# Designing a minibinder for a DUF1934 protein

Target, a DUF1934 domain-containing protein from Bacillaceae: MRQTKIPVWIEMNTAITEEDDTEYTTLKAAGTYSANGGLTVVNFTEESEEVGETKTLITITGDKVSIKRSGGFEMKQVFIKNQPTENVYRHPYGTMHMETSTHAMTFSPLTTGSPAELTISYTVTLNQAQSRRHALTLRVQEESNG

Starting binder, 79 residues: NEDEDENEDEDEEEYRRLLRRVERLIPKLSPRRQREILEILEGAPPELRVEAAKLAIFLIFLYFLEFGLPSATERRRSR

Predicted complex (target, then binder):
């Protein structure tokens, strides 16, 4: 059976906390969604005058999420609940290794009448003892006429 | 060294190019991230200014990936 790519709207909300200060961002983009055999793939592209084109690929299986972002740089993040993972950021000027500890991760797939939703709660620790807590929510809604 | 003005002019030109890029990017960061970038640039000795500007750009792009890419619609901050 062939995989079908569904045109979707993406809304990604991020809350990042360092000490007592929280920063919030919202991203909205058009993209594609596909699901086959327990693997879900979400793709979207962002355009920024300052950065240029950045492509994001998210792959979701039952217990693992991978986010790859690429453009003038490359970052790959892997999320596995209750298992520390190493994420790598590569830029022409250098490479940084970061550790991610995933505390909670849930995914509801796209169905008729219901948007898909991915929620990840995690902490990123940089080379030194600096850390930030993240709450990421990705909502994926099928494009509709109206 | 084959050209009498090649290394110094190229370093100066590269630094100015990198600095212009940093100056365009800094306003897109939150005030806390801006302060961190400025501290790196101001703390660097003159002989390392190109390296410091490269580090600044490297970190700015990491912040964009972490805190959100700049777009035609500006990001909002709240506590």
């Amino acid at each position: 059976m062939r995989q079908t790519k569904i045109p979707v709207w993406i809304e990604m909300n991020t809350a990042i906390t360092e000490e007592d200060d929280t920063e919030y961002t919202t991203l909205k983009a058009a993209g594609t969604y596909s699901a086959n055999g327990g693997l879900t793939v979400v793709n979207f592209t962002e355009e920024s005058e300052e950065v240029g084109e950045t492509k994001t690929l998210i792959t979701i299986t039952g217990d693992k999420v991978s986010i790859k972002r690429s453009g003038g740089f490359e970052m790959k993040q892997v999320f596995i609940k209750n298992q520390p993972t190493e994420n790598v950021y590569r830029h022409p000027y250098g490479t940084m290794h970061m550790e991610t500890s995933t505390h909670a991760m849930t995914f509801s797939p796209l169905t008729t009448g219901s948007p898909a939703e991915l929620t990840i709660s995690y902490t990123v620790t940089l080379n030194q003892a600096q850390s930030r807590r993240h709450a990421l929510t990705l909502r994926v809604q099928e494009e509709s006429n109206g | 060294n084959e050209d009498e003005d090649e290394n110094e002019d190229e370093d100066e030109e590269e630094y100015r190019r990198l600095l212009r890029r940093v100056e365009r990017l800094i306003p897109k960061l939150s005030p806390r991230r801006q302060r961190e970038i400025l501290e790196i640039l101001e703390g660097a000795p003159p002989e390392l200014r190109v390296e410091a500007a490269k580090l600044a750009i490297f970190l700015i792009f990491l912040y964009f990936l972490e805190f959100g890419l700049p777009s035609a619609t500006e990001r909002r901050r709240s506590r």

The site lies mostly on the target's strands and includes a few loop residues. It offers an aromatic and methionine-rich patch (F73, M75, Y89, H91, Y93, M96, M98), acidic stretches around E18–E23 and E46–E50, and R132 and H134 near I16. The binder lays helix 3 across this surface, with helices 1 and 2 at the sides. Every structure and outcome here comes from prediction, and none has been measured.

## The edges and the aromatic patch

Is E36K, in binder helix 2, likely to hurt the interaction with the target?

Result: No, the predicted interaction stays about the same. E36 has no stable contact, and lysine only grazes target Q130, while binder R32 loses its salt bridge to target E18. The starting design remains the best so far.

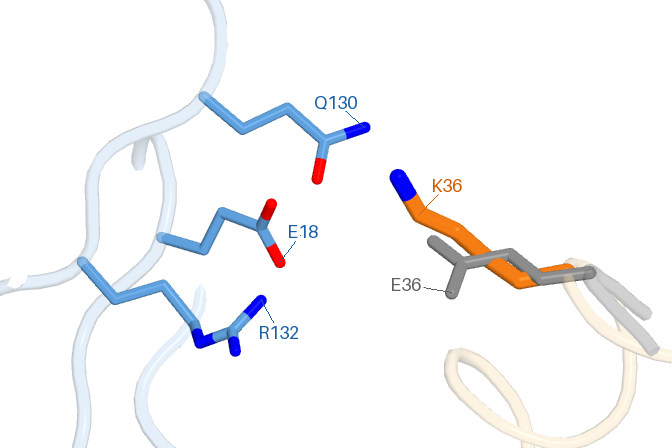
E36K near target E18, Q130 and R132, with the old side chain gray, the new one orange and target residues blue. Each close-up shows one of several predicted models, with close polar atoms joined by dashes; the description keeps to bonds found in a majority of the models.

What happens to predicted affinity when R77Q is introduced into helix 4?

Result: It holds steady. Arginine rests against target E23, whereas glutamine finds no lasting partner, so that contact appears dispensable. The substitution is not kept.

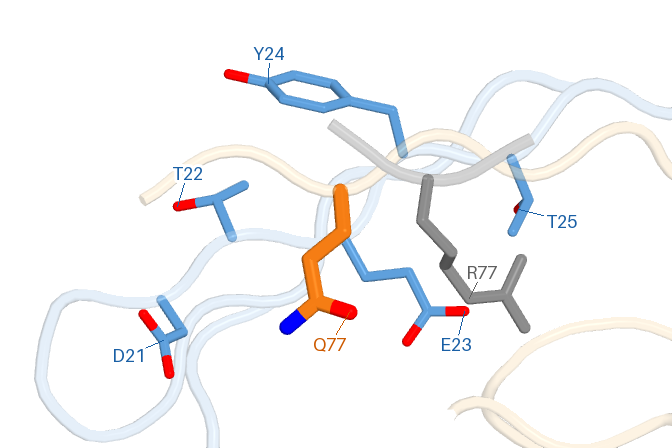
R77Q beside target residues D21 to T25.

True or false: together, K28H, L62F and S78A change predicted binding very little.

Result: False; predicted binding improves, and this variant becomes the best design so far. In helix 3, F62 keeps leucine's contacts with target Y89, M96 and M98, including the backbone hydrogen bond to Y89, and also reaches M75. An aromatic ring plausibly fills this methionine-lined space more fully. In helix 1, H28 trades a salt bridge with target E50 for a hydrogen bond, while A78, in a loop, gives up faint contacts with target T22 and Y24. All three substitutions are carried forward, and none can be credited alone.

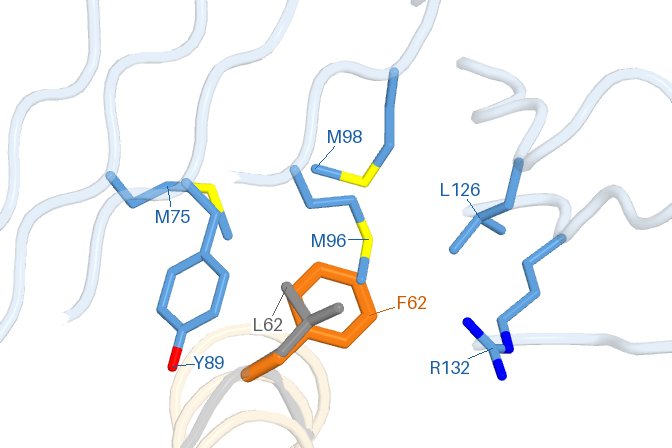
L62F among target M75, Y89, M96 and M98.

After K54R, in helix 3, is the binder expected to attach better?

Result: No, about as before. Both long, basic side chains lie against target Y93, so the local chemistry hardly changes, although binder L69 loses touch with target V51. K54 stays.

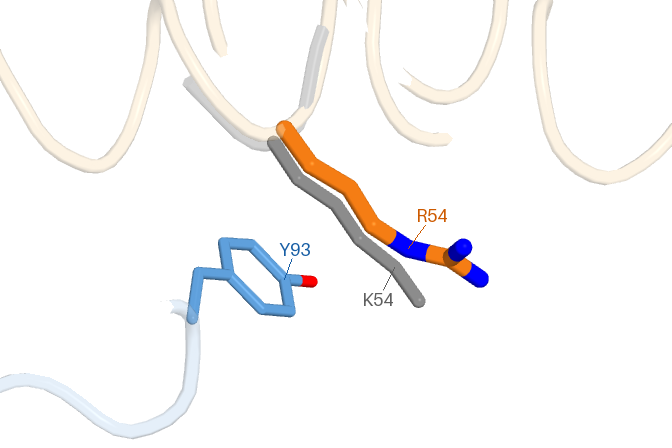
K54R next to target Y93.

Would L59P, also in helix 3, be predicted to mature affinity?

Result: No, it erodes predicted affinity severely and is rejected. Leucine only brushes target M96, so losing that contact seems too small a cause. Proline lacks the backbone NH that a helix needs and probably distorts the main binding helix. Consistent with this, binder E66 and F67 both stop packing against target R132.

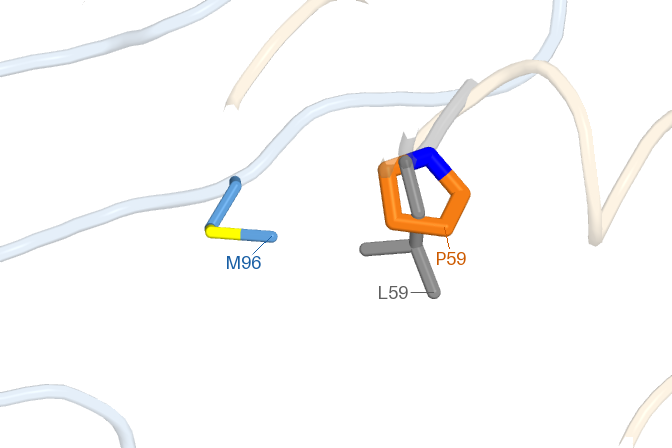
L59P near target M96.

## The loop after helix 3 and its neighbors

Is the T73S variant predicted to be a poorer binder than the best design so far?

Result: No, an equivalent one. This helix 4 threonine has no regular partner, and serine merely skims target K28. Either small hydroxyl side chain seems acceptable, and T73 stays.

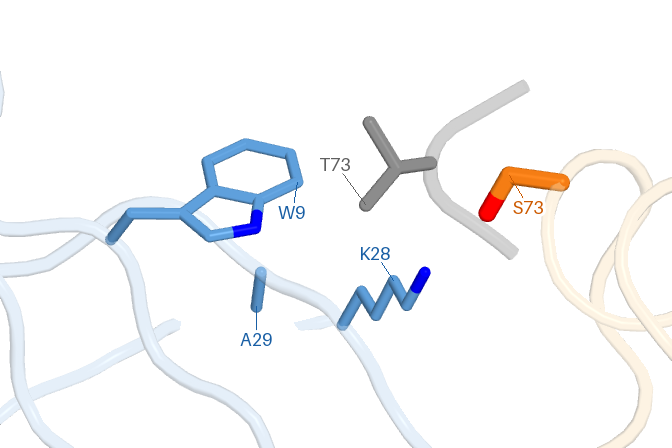
T73S with target W9, K28 and A29.

Is S71G, in the loop before helix 4, likely to weaken the interaction?

Result: No, it probably stays the same. Serine's glancing contacts with target E47 and S48 disappear at no evident cost. The substitution is not adopted.

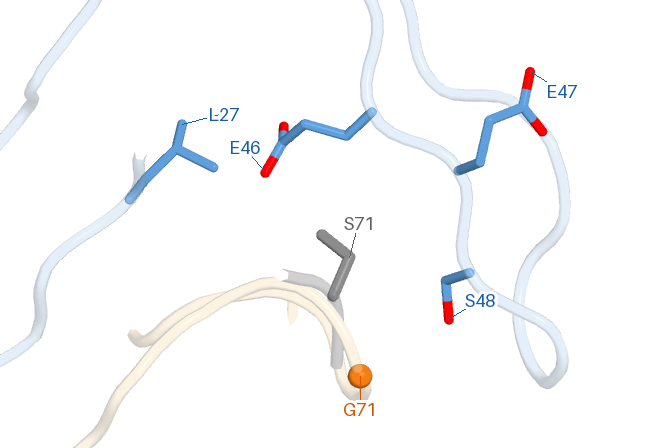
S71G near target E46, E47 and S48.

What does S71N do to predicted affinity?

Result: It holds steady again. Asparagine shifts the light contact from target E47 and S48 to E49 and E50. Since removing and enlarging the side chain are both tolerated, position 71 appears to contribute little. S71 stays.

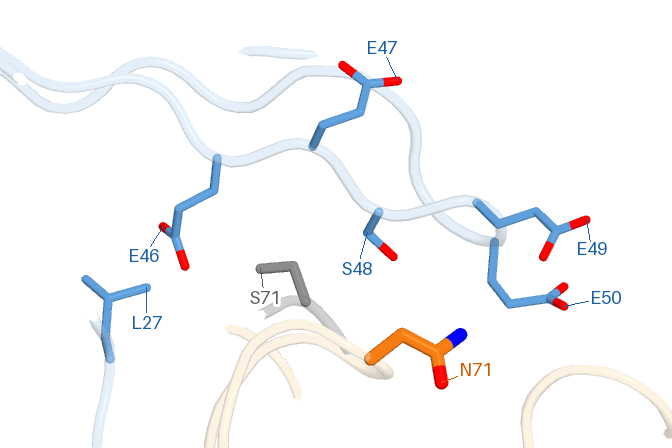
S71N beside target residues E46 to E50.

True or false: combining F64L, F67M and P70E leaves predicted binding nearly unchanged.

Result: False; predicted binding deteriorates, and the variant is dropped. F64 in helix 3 and P70 in the loop both cover target V51, and neither replacement holds a contact. At the end of helix 3, M67 keeps target I16 and E23 and engages T25, but loses R132. Binder E66 also loses its hydrogen bond to target H134. Uncovering the hydrophobic V51 and placing glutamate near an acidic loop are plausible costs, though the substitutions cannot be separated.

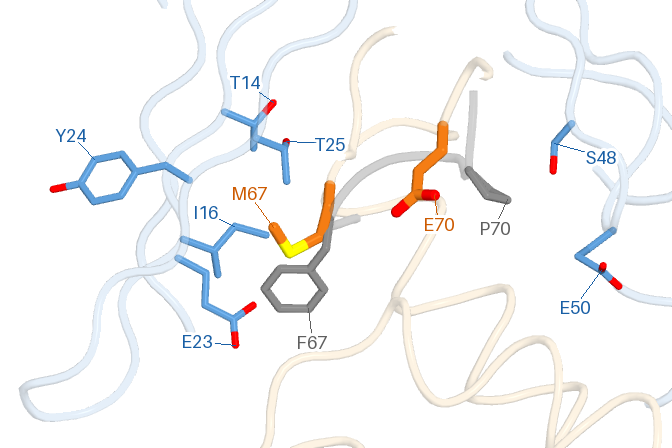
F67M and P70E with target I16, E23, T25, S48 and E50.

With D9E, E66L and A72T together, is the binder expected to attach better?

Result: No, about as before, so none is kept. Positions 9 (helix 1) and 72 (helix 4) stay clear of the target. In helix 3, E66 has a salt bridge to target R132 and a hydrogen bond to H134. Leucine replaces these with light contacts to the same residues and to T14, I16, T25 and M75, while binder F67 loses R132. Those polar bonds therefore seem replaceable, perhaps because the surroundings are partly hydrophobic.

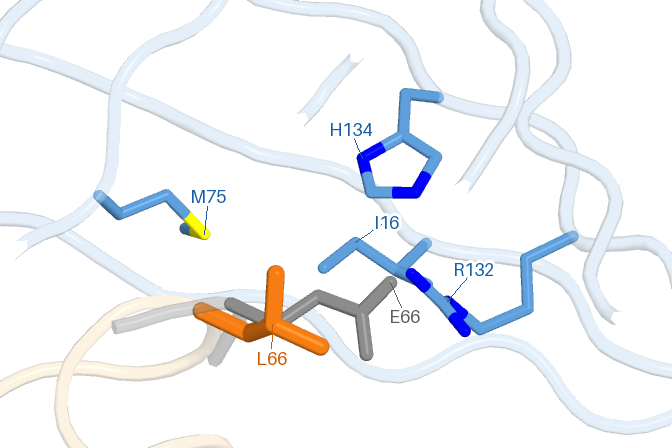
E66L among target I16, M75, R132 and H134.

Would L69E, in the loop after helix 3, count as affinity-maturing in the prediction?

Result: No, it erodes predicted affinity, and L69 stays. Leucine nestles against target E46, V51 and T54. Glutamate still fits there, reaches S48 and hydrogen-bonds to T54, but brings its negative charge close to E46. Repulsion and the cost of partly burying a charge probably outweigh the new bond.

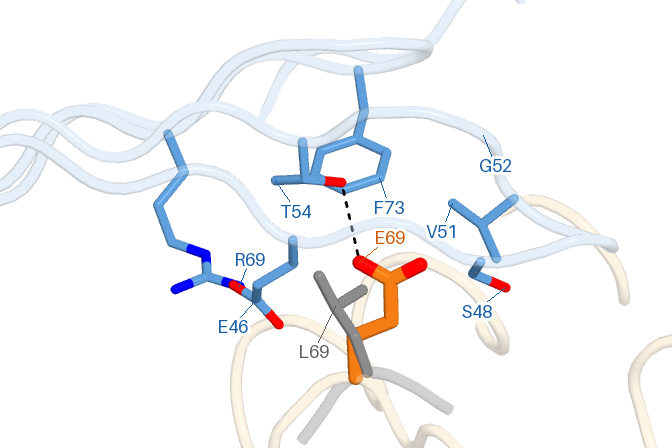
L69E among target E46, S48, V51 and T54.

## Around R132 and the acidic stretch at E18

Is the variant with R21Q, Y63P and R79H predicted to be a poorer binder?

Result: Yes, a far poorer one, and it is discarded. Binder R21 (helix 1) and Y63 (helix 3) lose slight contacts with target Y93 and R132, respectively, and the terminal H79 grazes target D21. The binder shifts on the target: its L69 and R76 gain contacts with target E46 and Y24, but its R32 and R33 lose salt bridges to target E19 and E18, respectively. Proline in helix 3 is the likeliest cause, by analogy with L59P, but is not tested alone here.

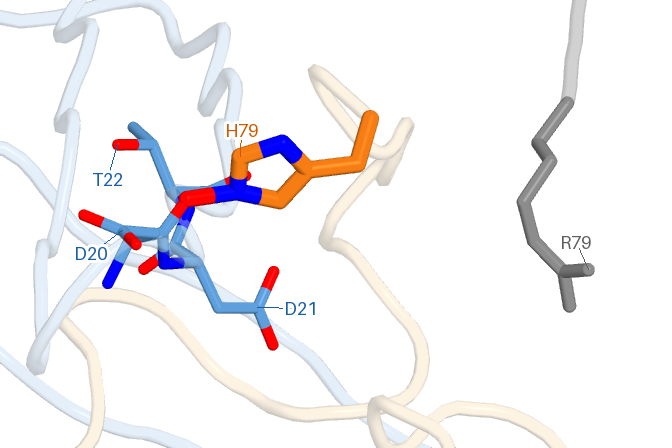
R79H near target D20, D21 and T22, with the old binder laid onto the new pose.

Is E66D likely to hurt the interaction?

Result: Yes, it likely does, and E66 stays. Aspartate keeps the salt bridge to target R132, but loses H134 and presses against I16, while binder F62 gains contact with R132. Losing the H134 hydrogen bond is not explanation enough, since the leucine variant loses it too. The shorter side chain may instead hold its charge uncomfortably near hydrophobic I16.

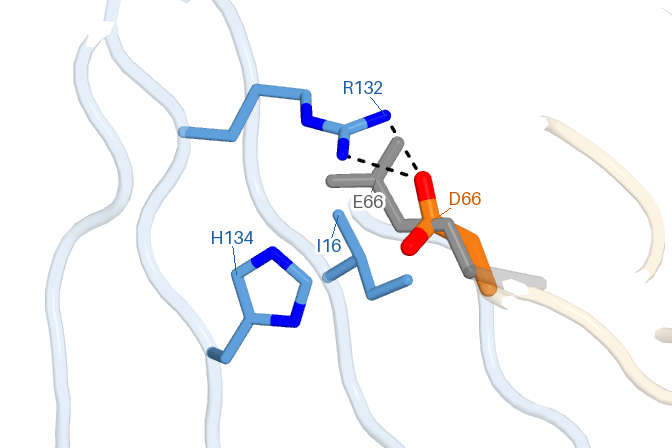
E66D with target I16, R132 and H134.

What happens to predicted affinity with R33E, in helix 2?

Result: It falls, and the substitution is rejected. Arginine forms salt bridges with target E18 and E23, despite sitting near the positive R132. Glutamate forfeits them and makes only slight contact with R132. Binder S30 also loses its hydrogen bond to target E23, and binder F67 trades target R132 for T25. The acidic pair evidently matters more here than the nearby positive charge.

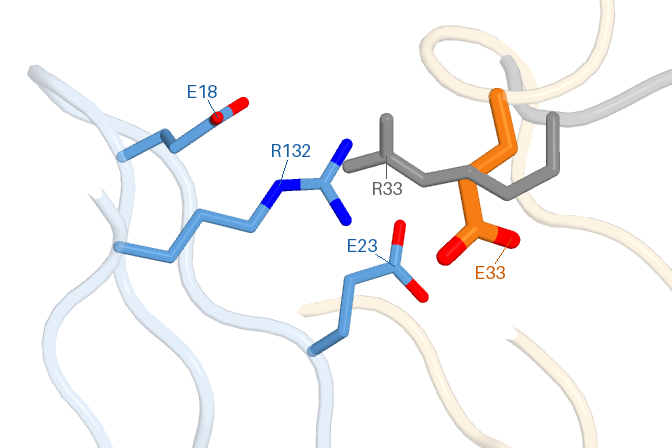
R33E facing target E18, E23 and R132.

True or false: R33S, F64W and F67V together make little difference to predicted binding.

Result: False; predicted binding worsens, and none is kept. S33 loses the salt bridges to target E18 and E23. W64 retains target V51 and adds E50, while the smaller V67 keeps I16 but exchanges E23 and R132 for T14 and T25. Binder L69, A72 and T73 gain contacts, whereas L18, S30 and R32 lose some. Removing R33 is a reasonable suspect given R33E, though the other substitutions may contribute.

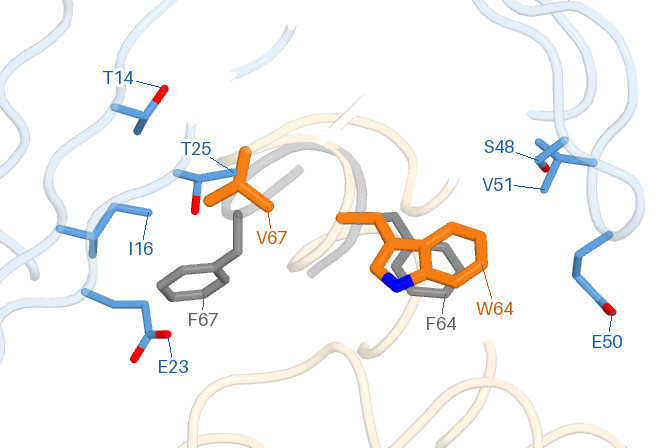
F67V and F64W with target T14, I16, E23, T25, E50 and V51.

After R32K, K54A and S71A, is the binder expected to attach better?

Result: No, it is predicted to attach less well, and the variant is set aside. In helix 2, R32 bridges to target E18, E19 and D21, but lysine retains only E18. A54 still touches target Y93, A71 loses serine's faint contacts, and binder L69 slips off target V51. Arginine's broad guanidinium group may suit the acidic cluster better than lysine's single amine, although this variant does not isolate that effect.

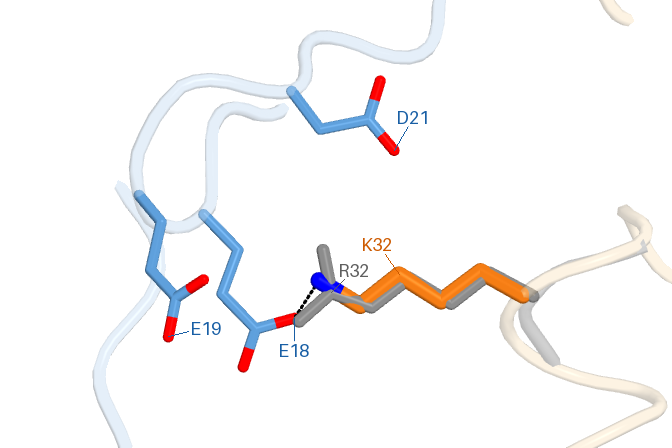
R32K facing target E18, E19 and D21.

## The flanking loops and H91

Would S30Q, P70R and R76H together be predicted to mature affinity?

Result: No, they erode predicted affinity and are not kept. In the loop before helix 2, Q30 still touches target E23 but lacks serine's hydrogen bond. R70 abandons target V51 and only brushes T26, and position 76 in helix 4 has no steady partner either way. Binder E66 loses its packing against target R132 and its bond to H134, and binder L69 loses target E46. Both variants that replace P70 fare worse, hinting that its rigid ring helps shape the loop, but each carries other substitutions.

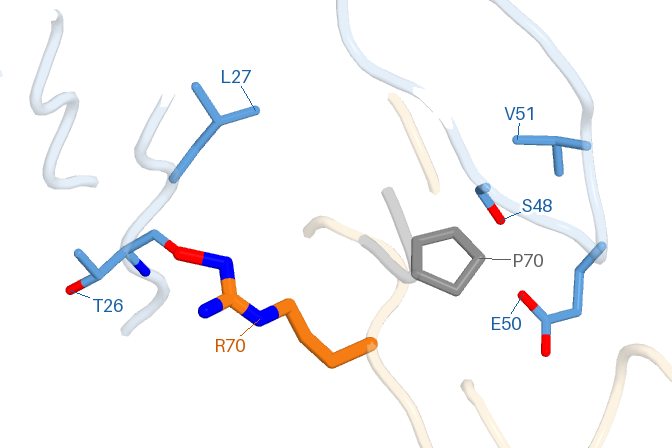
P70R with target T26, S48, E50 and V51.

Is the F61H variant, altered in helix 3, predicted to be a poorer binder?

Result: No, a better one, and it becomes the best design so far. Histidine preserves phenylalanine's packing against target F73 and H91 and adds a hydrogen bond to H91. Binder R21 also gains a hydrogen bond to target Y93. A flat ring with polar nitrogens seems to suit this spot, enough to offset lost packing of binder E66 and F67 against target R132 and of binder L69 against target V51.

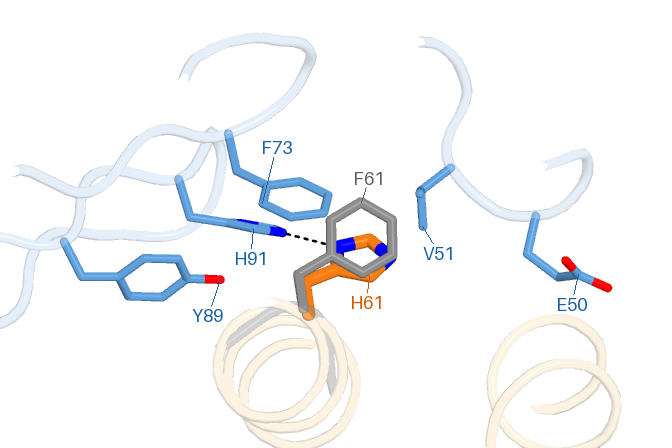
F61H among target F73, Y89 and H91.

## The whole interface

The best design overall carries K28H, F61H, L62F and S78A. Its interface is modelled with confidence, and it is predicted to bind better than the starting design.

Final binder: NEDEDENEDEDEEEYRRLLRRVERLIPHLSPRRQREILEILEGAPPELRVEAAKLAIFLIHFYFLEFGLPSATERRRAR

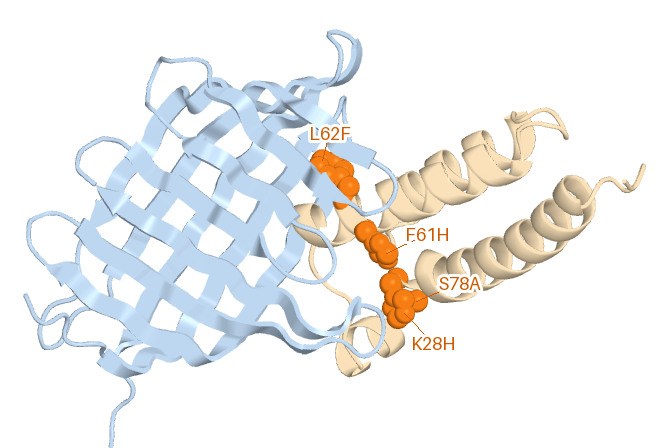
The final complex, with the target pale blue, the binder pale orange and the side chains that differ from the start as orange spheres.

The predictions favor an unbroken helix 3 over the target's aromatic and methionine-rich patch. Binder F58 and L65, neither of them varied, pack there alongside position 62, where phenylalanine belongs to an improved combination. The clearest individual gain comes from a hydrogen-bonding ring, histidine, at binder position 61 beside target H91.

Around this core, the predictions favor arginine at binder position 33, and probably 32, facing the target's E18–E23 stretch. They favor leucine over glutamate at binder position 69 and, less certainly, keeping F64 and P70 by the target's E50–V51 loop and F67 against target I16. Binder position 66 accepts glutamate and apparently leucine, while the individual substitutions tried at 36, 54, 71, 73 and 77 make little difference.

The features to avoid, by these predictions, are proline within helix 3, aspartate at binder position 66, and negative charge at binder positions 33 and 69, where it faces the target's own glutamates.